Nanobody design against a Lahexavirus ATP-cone domain-containing protein

The binder covers a largely helical surface of this Lahexavirus ATP-cone domain-containing protein, where exposed leucines and methionines lie among charged side chains, next to the strands and loops near the N-terminus. All structures and binding effects described here are computed, and none has been measured.

Target sequence: MVEVVNKGFQEPFDINRIIESVQTAMENAGYQDLQDALQIALEVQSKVLDKDVVSTEVLLDLVMERLMDLGNVYILKSYLLKSLGVPG

Starting nanobody: QVQLVESGGGLVQAGGSLRLSCAASGRTSRNLLTGWFRQAPGKERDIVAAIITSSGKPYYADSVKGRFTISRDNAKNTVYLQMNSLKPEDTAVYYCNAFYVTGGGFGLLGSWGQGTQVTVSS

A model of the two together, with the target as the first chain:
């Protein structure tokens, strides 16, 4: 099982955290597309399966690359701006 | 806290070029991604371009593809936006934002500065 390092803690890789993070960005951008969130999470998992330990920074790099490849400007914007709703 | 300084804006005629700079200082943690955003009066702040620090992979909004180039100088901890073939529609305040991992897992942190004005006259 891949371990994830977060601030010195090691914890098991949890694909659901990636799904939730992407899905939240989709919801904030006005989309509900669980299949795209799952696809991104599976692609990230496939990139780290052969490693013993990864950092959250590496995981977020991979997520950002997949969001950029998806090409949906509203999802990428939502993820980067950290807004969960109307700004302000 | 990361501090960002945008520079390089100005007044330019259509068809001209400008190079914007985003210099980061402060925190020693590696930022994950730097993005350029712009906001015209009465409009929302929109993403223009972004670059992943580790891979150098860029993103461009469709409206600027082929005209703008984002790049990073890791030695100077500075991200550039080269803007060519400028159009009046590119007139806006341009902001950069550097995003880095918070301690909460998939959280990102960034902040907005004052921005740099780009005005493209016809």
């Amino acid at each position: 099982m891949v371990e994830v390092v977060n601030k010195g803690f090691q914890e098991p890789f949890d694909i659901n955290r990636i799904i939730e993070s992407v899905q939240t960005a989709m919801e904030n951008a006005g989309y509900q597309d669980l299949q795209d969130a799952l696809q991104i999470a599976l692609e990230v998992q496939s990139k780290v399966l052969d490693k013993d330990v990864v950092s959250t920074e590496v995981l977020l790099d991979l997520v950002m690359e997949r969001l950029m490849d998806l090409g949906n400007v509203y999802i990428l914007k939502s993820y980067l701006l950290k807004s969960l709703g109307v700004p302000g | 806290q990361v501090q960002l300084v945008e520079s390089g804006g100005g007044l330019v005629q259509a068809g001209g070029s400008l190079r914007l700079s985003c210099a980061a200082s402060g925190r020693t943690s590696r930022n994950l991604l730097t993005g350029w955003f712009r906001q015209a009066p009465g409009k929302e702040r929109d993403i223009v371009a972004a670059i992943i620090t580790s891979s150098g992979k860029p993103y461009y909004a469709d409206s600027v593809k082929g005209r703008f180039t984002i790049s990073r100088d890791n030695a100077k901890n500075t991200v550039y936006l080269q803007m060519n073939s400028l159009k009046p529609e590119d007139t806006a305040v341009y902001y950069c934002n550097a995003f880095y991992v918070t301690g909460g897992g998939f959280g990102l942190l960034g902040s907005w500065g004052q921005g740099t004005q780009v005005t493209v006259s016809s």

Numbering is sequential along each chain and follows no antibody scheme. Every replacement is in the binder, and each variant is built from and compared with the current lead, initially the starting nanobody.

Variant 1. G103L and G110S replace CDR3 glycines: G103 grazes target N6 and K7, and G110 has no steady contact. The predicted binding call is a large loss. The variant has no reliable pose, so its contacts cannot show which replacement is responsible.

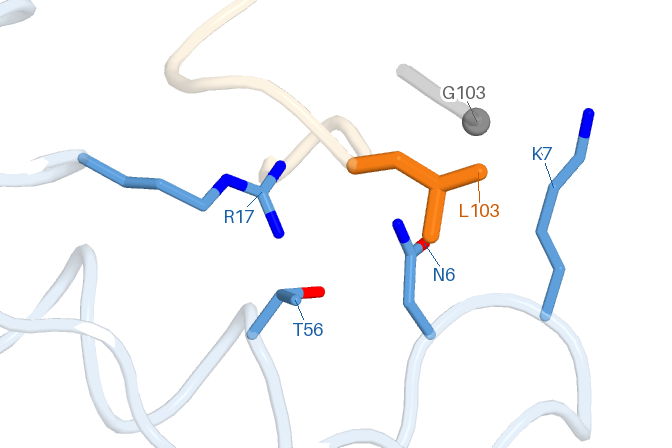
G103L overlaid on the earlier pose near target N6, K7, R17 and T56, with the old side chain gray, the new one orange and target residues blue. In every panel, a dashed line is a polar contact in that particular model; the text follows the consensus of the predictions, so the two can differ.

Variant 2. S54Y replaces a CDR2 serine that hydrogen-bonds to target D61, and G110Y puts a ring at the non-contacting glycine. The short version: likely much worse binding. No dependable pose emerges. Tyrosine may be too long to reproduce the serine's bond, though either ring could be at fault.

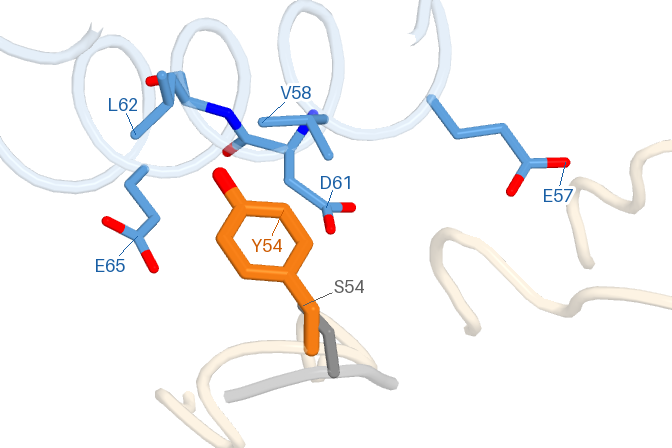
S54Y overlaid on the earlier pose near target E57, D61 and E65.

Variant 3. K57R changes a CDR2 lysine that lies against target E65, pairs with D69 and sits near the like-charged R66. V101R changes a CDR3 valine resting on target E57 and L60. Relative to the current lead, the predicted interaction is weaker. The pose is uncertain, and nearby acids evidently do not guarantee that arginine will fit.

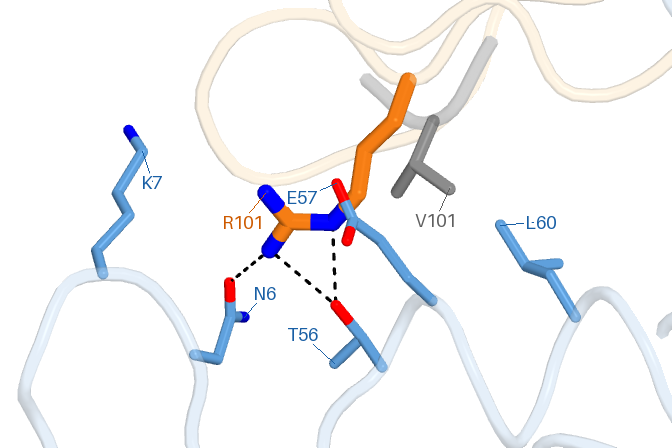
V101R with target N6, K7, T56, E57 and L60.

Variant 4. S55R replaces the CDR2 serine hydrogen-bonded to target E65, while G103D adds an acid at the glycine skimming target N6 and K7. This variant is modelled as much the weaker binder. Both charges look complementary to their surroundings, but without a trustworthy pose the loss is unexplained.

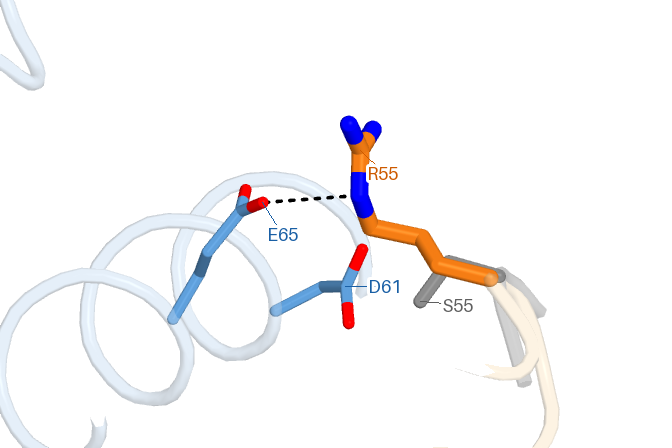
S55R with target D61 and E65.

Variant 5. G103D returns beside target N6 and K7, now with F106Y, at a CDR3 phenylalanine packed against target I18, S21, L59, L60 and V63. With these applied, predicted binding strengthens, and the variant becomes the current lead. D103 forms a salt bridge with target K7. Y106 lies against target V4, R17, I18 and L59 and hydrogen-bonds to the backbone of D14, plausibly anchoring the ring at the polar edge of a hydrophobic patch. Binder L108 gains target M64 and binder G110 a backbone bond with target S83, while binder S55 loses its bond. The contrast with variant 4 suggests that the effect of G103D depends on its partner.

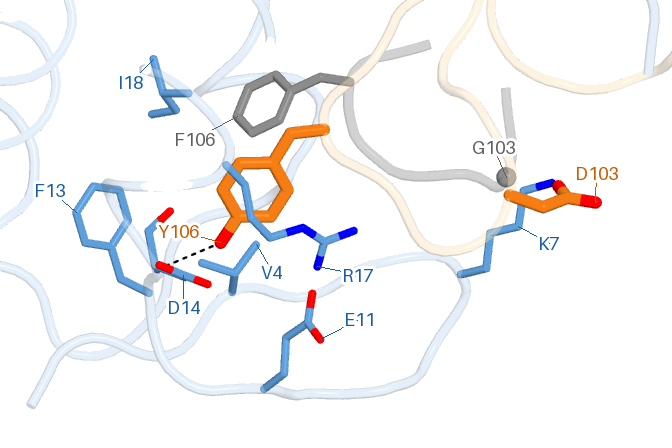
F106Y and G103D with target V4, K7, E11, F13, D14, R17 and I18.

Variant 6. S54E puts an acid at the serine bonded to target D61, and F99L shrinks a CDR3 ring that covers target L80, S83 and L84. The computed call is a large loss, with no settled pose. Repulsion from target D61 and thinner hydrophobic cover are both plausible causes.

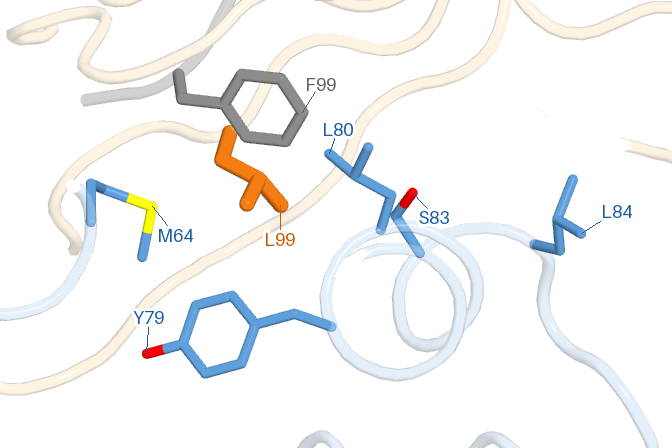
F99L with target M64, Y79, L80, S83 and L84.

Variant 7. Y59W enlarges a CDR2 tyrosine lying on target M68 and L76, and G107W replaces a CDR3 glycine that brushes target L60. In short, binding is likely to be far worse. The model cannot place the variant reliably, and either tryptophan may demand more room than is available.

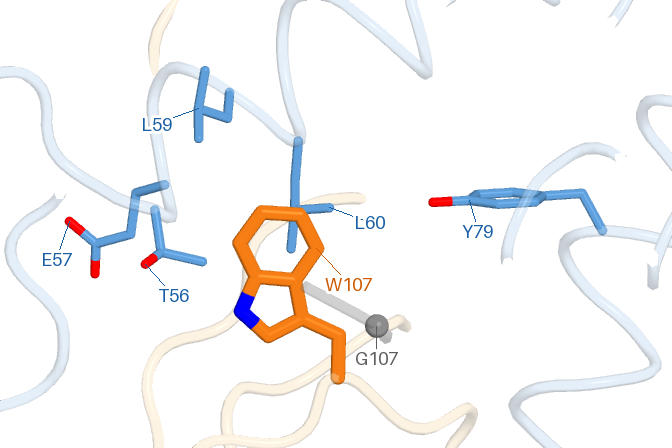
G107W overlaid on the earlier pose near target T56, E57, L59, L60 and Y79.

Variant 8. F99I changes the ring over target L80, S83 and L84, and G105L replaces a CDR3 glycine whose backbone bonds to target N6. Against the current lead, the modelled interaction is much weaker, and no firm pose results. As in variant 6, the aromatic ring at binder position 99 is gone, which hints that its broad face matters, although neither variant isolates it.

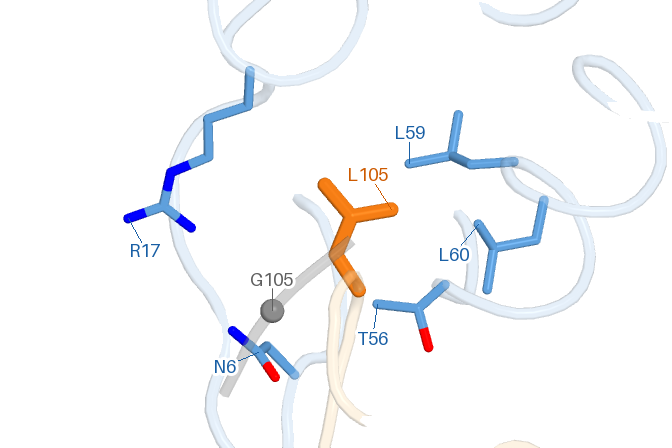
G105L with target N6, R17, T56, L59 and L60.

Variant 9. D103S removes the acid paired with target K7, and Y106F removes the hydroxyl from the ring that bonds to the backbone of target D14. The variant is predicted to be by far the weaker binder, and its placement is unresolved. Undoing both polar additions of variant 5 supports their joint value without separating them.

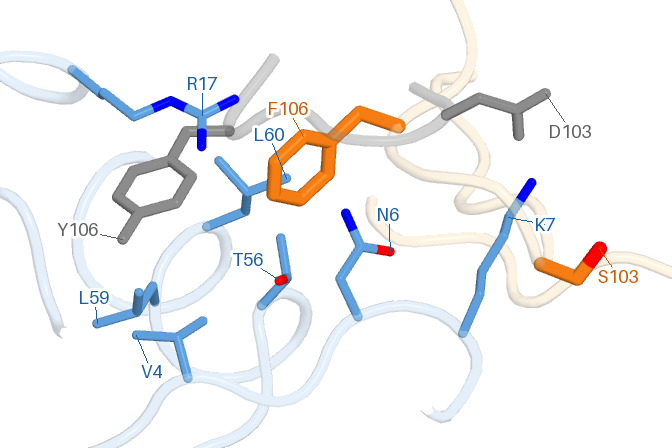
Y106F and D103S overlaid on the earlier pose near target V4, N6, K7, R17, T56, L59 and L60.

Variant 10. L33N makes a CDR1 leucine on target M64 and L80 polar, and F99L again shrinks the ring on target L80, S83 and L84. With both applied, binding should weaken sharply. No credible pose is found. Both original side chains cover target L80, so the pair probably strips too much from one hydrophobic patch.

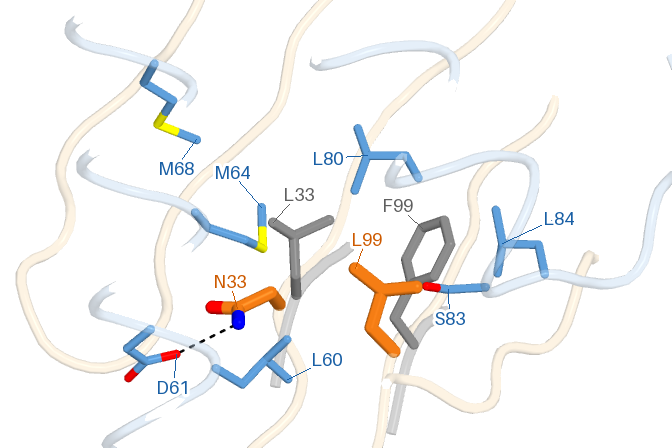
F99L and L33N with target L60, D61, M64, M68, L80, S83 and L84.

Variant 11. L32R replaces a CDR1 leucine lying on target E57 and L60, and G107E replaces the glycine that brushes target L60. The predicted call is a gain, and this becomes the current lead. R32 stays against target E57 and adds a salt bridge with D61, while binder E107 still only skims target L60. Matching a positive charge to this acidic stretch is the likelier explanation, though the replacements are not tested apart.

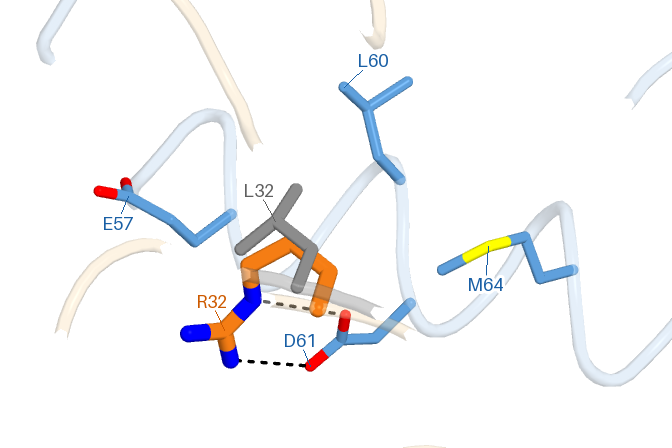
L32R with target E57, L60, D61 and M64.

Variant 12. L33Q changes the leucine on target M64 and L80, and G105L changes the glycine whose backbone now bonds to target T56. The short version: likely worse binding. Q33 has no steady contact, and binder V101 and L108 lose target L60 and M64, respectively. L105 keeps the backbone bond and spreads over target V4, V5, N6, F9, Q10 and E11. The lost hydrophobic packing appears to outweigh this new surface, consistent with variant 10.

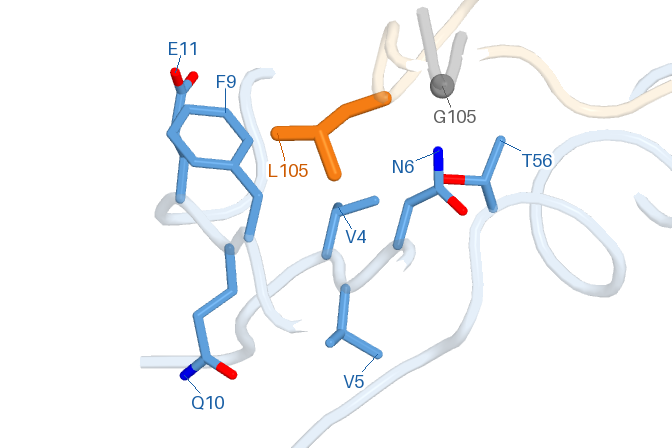
G105L with target V4, V5, N6, F9, Q10, E11 and T56.

Variant 13. D103L replaces the aspartate, which in the current lead only grazes target N6 and K7. Y106H replaces the tyrosine, here packed against target V4, R17, T56 and L59. The computed interaction is much weaker than the lead's. The pose shifts: L103 moves to target S21 and L60, and H106 to target L80, L84 and the backbone of Y79. Binder R30 loses its salt bridge with target E57, and framework R45 and I47 lose target K77 and L76. The original pair may help hold the whole binder in register.

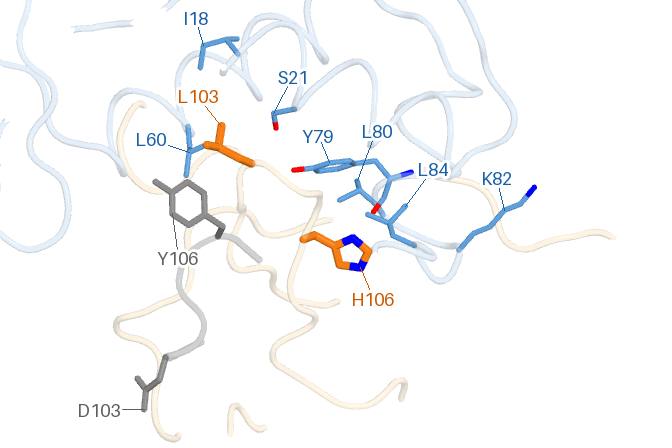
Y106H and D103L, with the old binder overlaid on the new pose, near target I18, S21, L60, Y79, L80, K82 and L84.

Variant 14. I52L reshapes a CDR2 side chain on target M64, E65 and M68, and G105L again replaces the glycine bonded to target T56. This variant is modelled as the stronger binder and becomes the current lead. L52 keeps the same partners, and L105 packs against target V4, V5, N6 and E11. Binder T102 gains a backbone bond to target N6, while binder S54 loses its bond to target D61. Leucine on the target's strands plausibly helps when L33 and F99 are intact, unlike in variants 8 and 12, but I52L may also contribute.

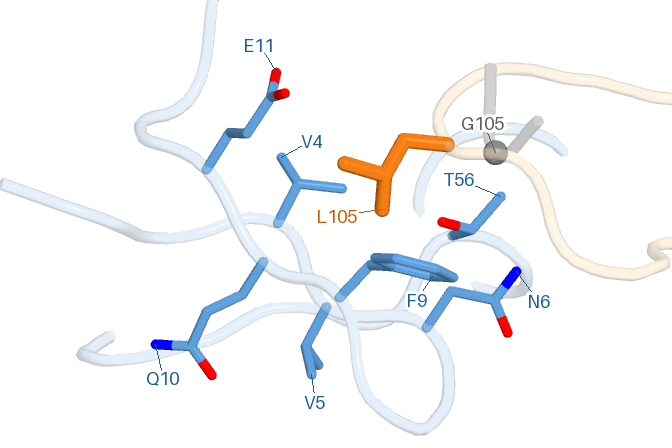
G105L with target V4, V5, N6, F9, Q10, E11 and T56.

Variant 15. L108G removes a CDR3 side chain that packs against target L60 and M64, at a residue whose backbone bonds to S83. G110F replaces the glycine that also bonds to target S83 through its backbone. With these applied, binding is expected to weaken. G108 merely brushes target L60. F110 settles on target L80 and S83, and binder F99 leaves them for target L60 and M64. The rings seem to redistribute without making up for the leucine.

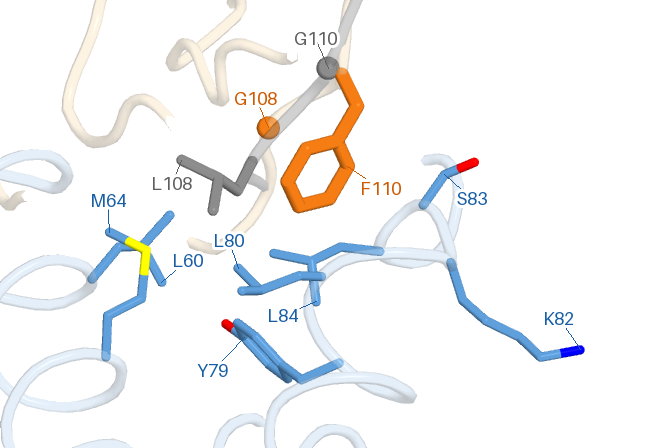
G110F and L108G with target L60, M64, Y79, L80, K82, S83 and L84.

Variant 16. G104T replaces a CDR3 glycine whose backbone bonds to target N6, and L108N makes the leucine on target L60 and M64 polar. The predicted call is a large loss. T104 only grazes target S21, L60 and Y79, N108 only grazes target S83 and L84, and binder L105 loses target V5 and N6. A branched residue may distort the loop, and asparagine is probably a poor substitute on a hydrophobic surface.

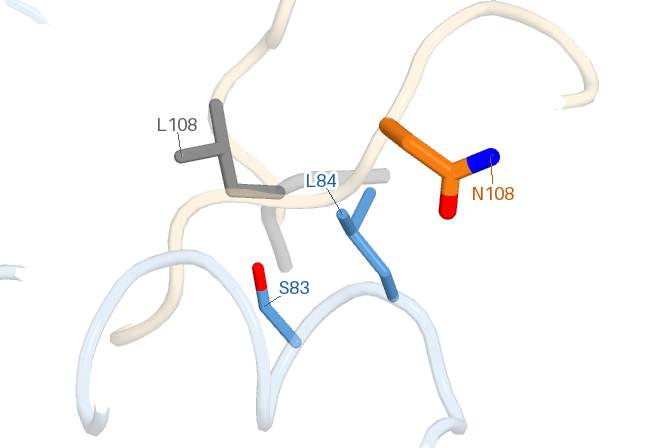
L108N, with the old binder overlaid on the new pose, near target S83 and L84.

The best design overall is variant 14, which carries L32R, I52L, G103D, G105L, F106Y and G107E. It is predicted to bind far better than the starting nanobody, and its interface is modelled with confidence.

Final nanobody: QVQLVESGGGLVQAGGSLRLSCAASGRTSRNRLTGWFRQAPGKERDIVAAILTSSGKPYYADSVKGRFTISRDNAKNTVYLQMNSLKPEDTAVYYCNAFYVTDGLYELLGSWGQGTQVTVSS

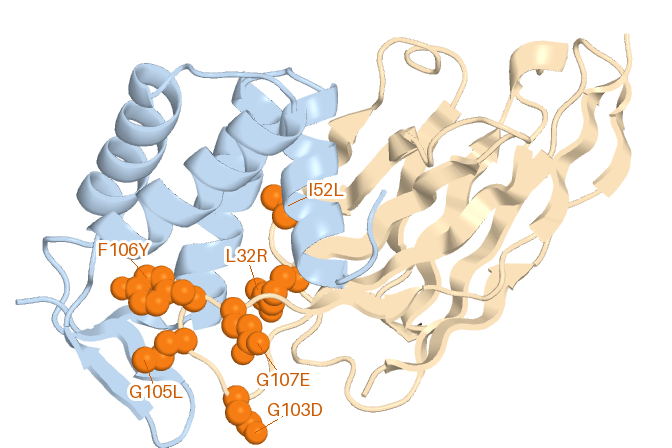
The final complex, with the target pale blue, the binder pale orange and the side chains that differ from the start as orange spheres.

The predictions favor hydrophobic cover for target L60, M64, M68, L76, L80, L81 and L84. Binder L33, L52, Y59, F99 and L108 provide much of it, supported by framework F37, I47 and W112. Around it they favor matched charges: binder R30 with target E57, R32 with D61, K57 with E65 and D69, and framework E44 and D46 with target K77.

In CDR3, they favor a tyrosine at 106 that reaches the backbone of target D14, and a leucine at 105 on the target's strands. Binder T102, D103 and G104 bond to target N6 through their backbones, and binder L108 and G110 do likewise with target S83. Aspartate is favored at 103 alongside Y106, although its salt bridge with target K7 does not persist.

The predictions disfavor polar residues at binder positions 33 and 108, aliphatic substitutes for F99, large or acidic residues at 54, and replacing G104 or G110. Every variant changes a pair of residues, so each of these cautions is an inference from combined effects.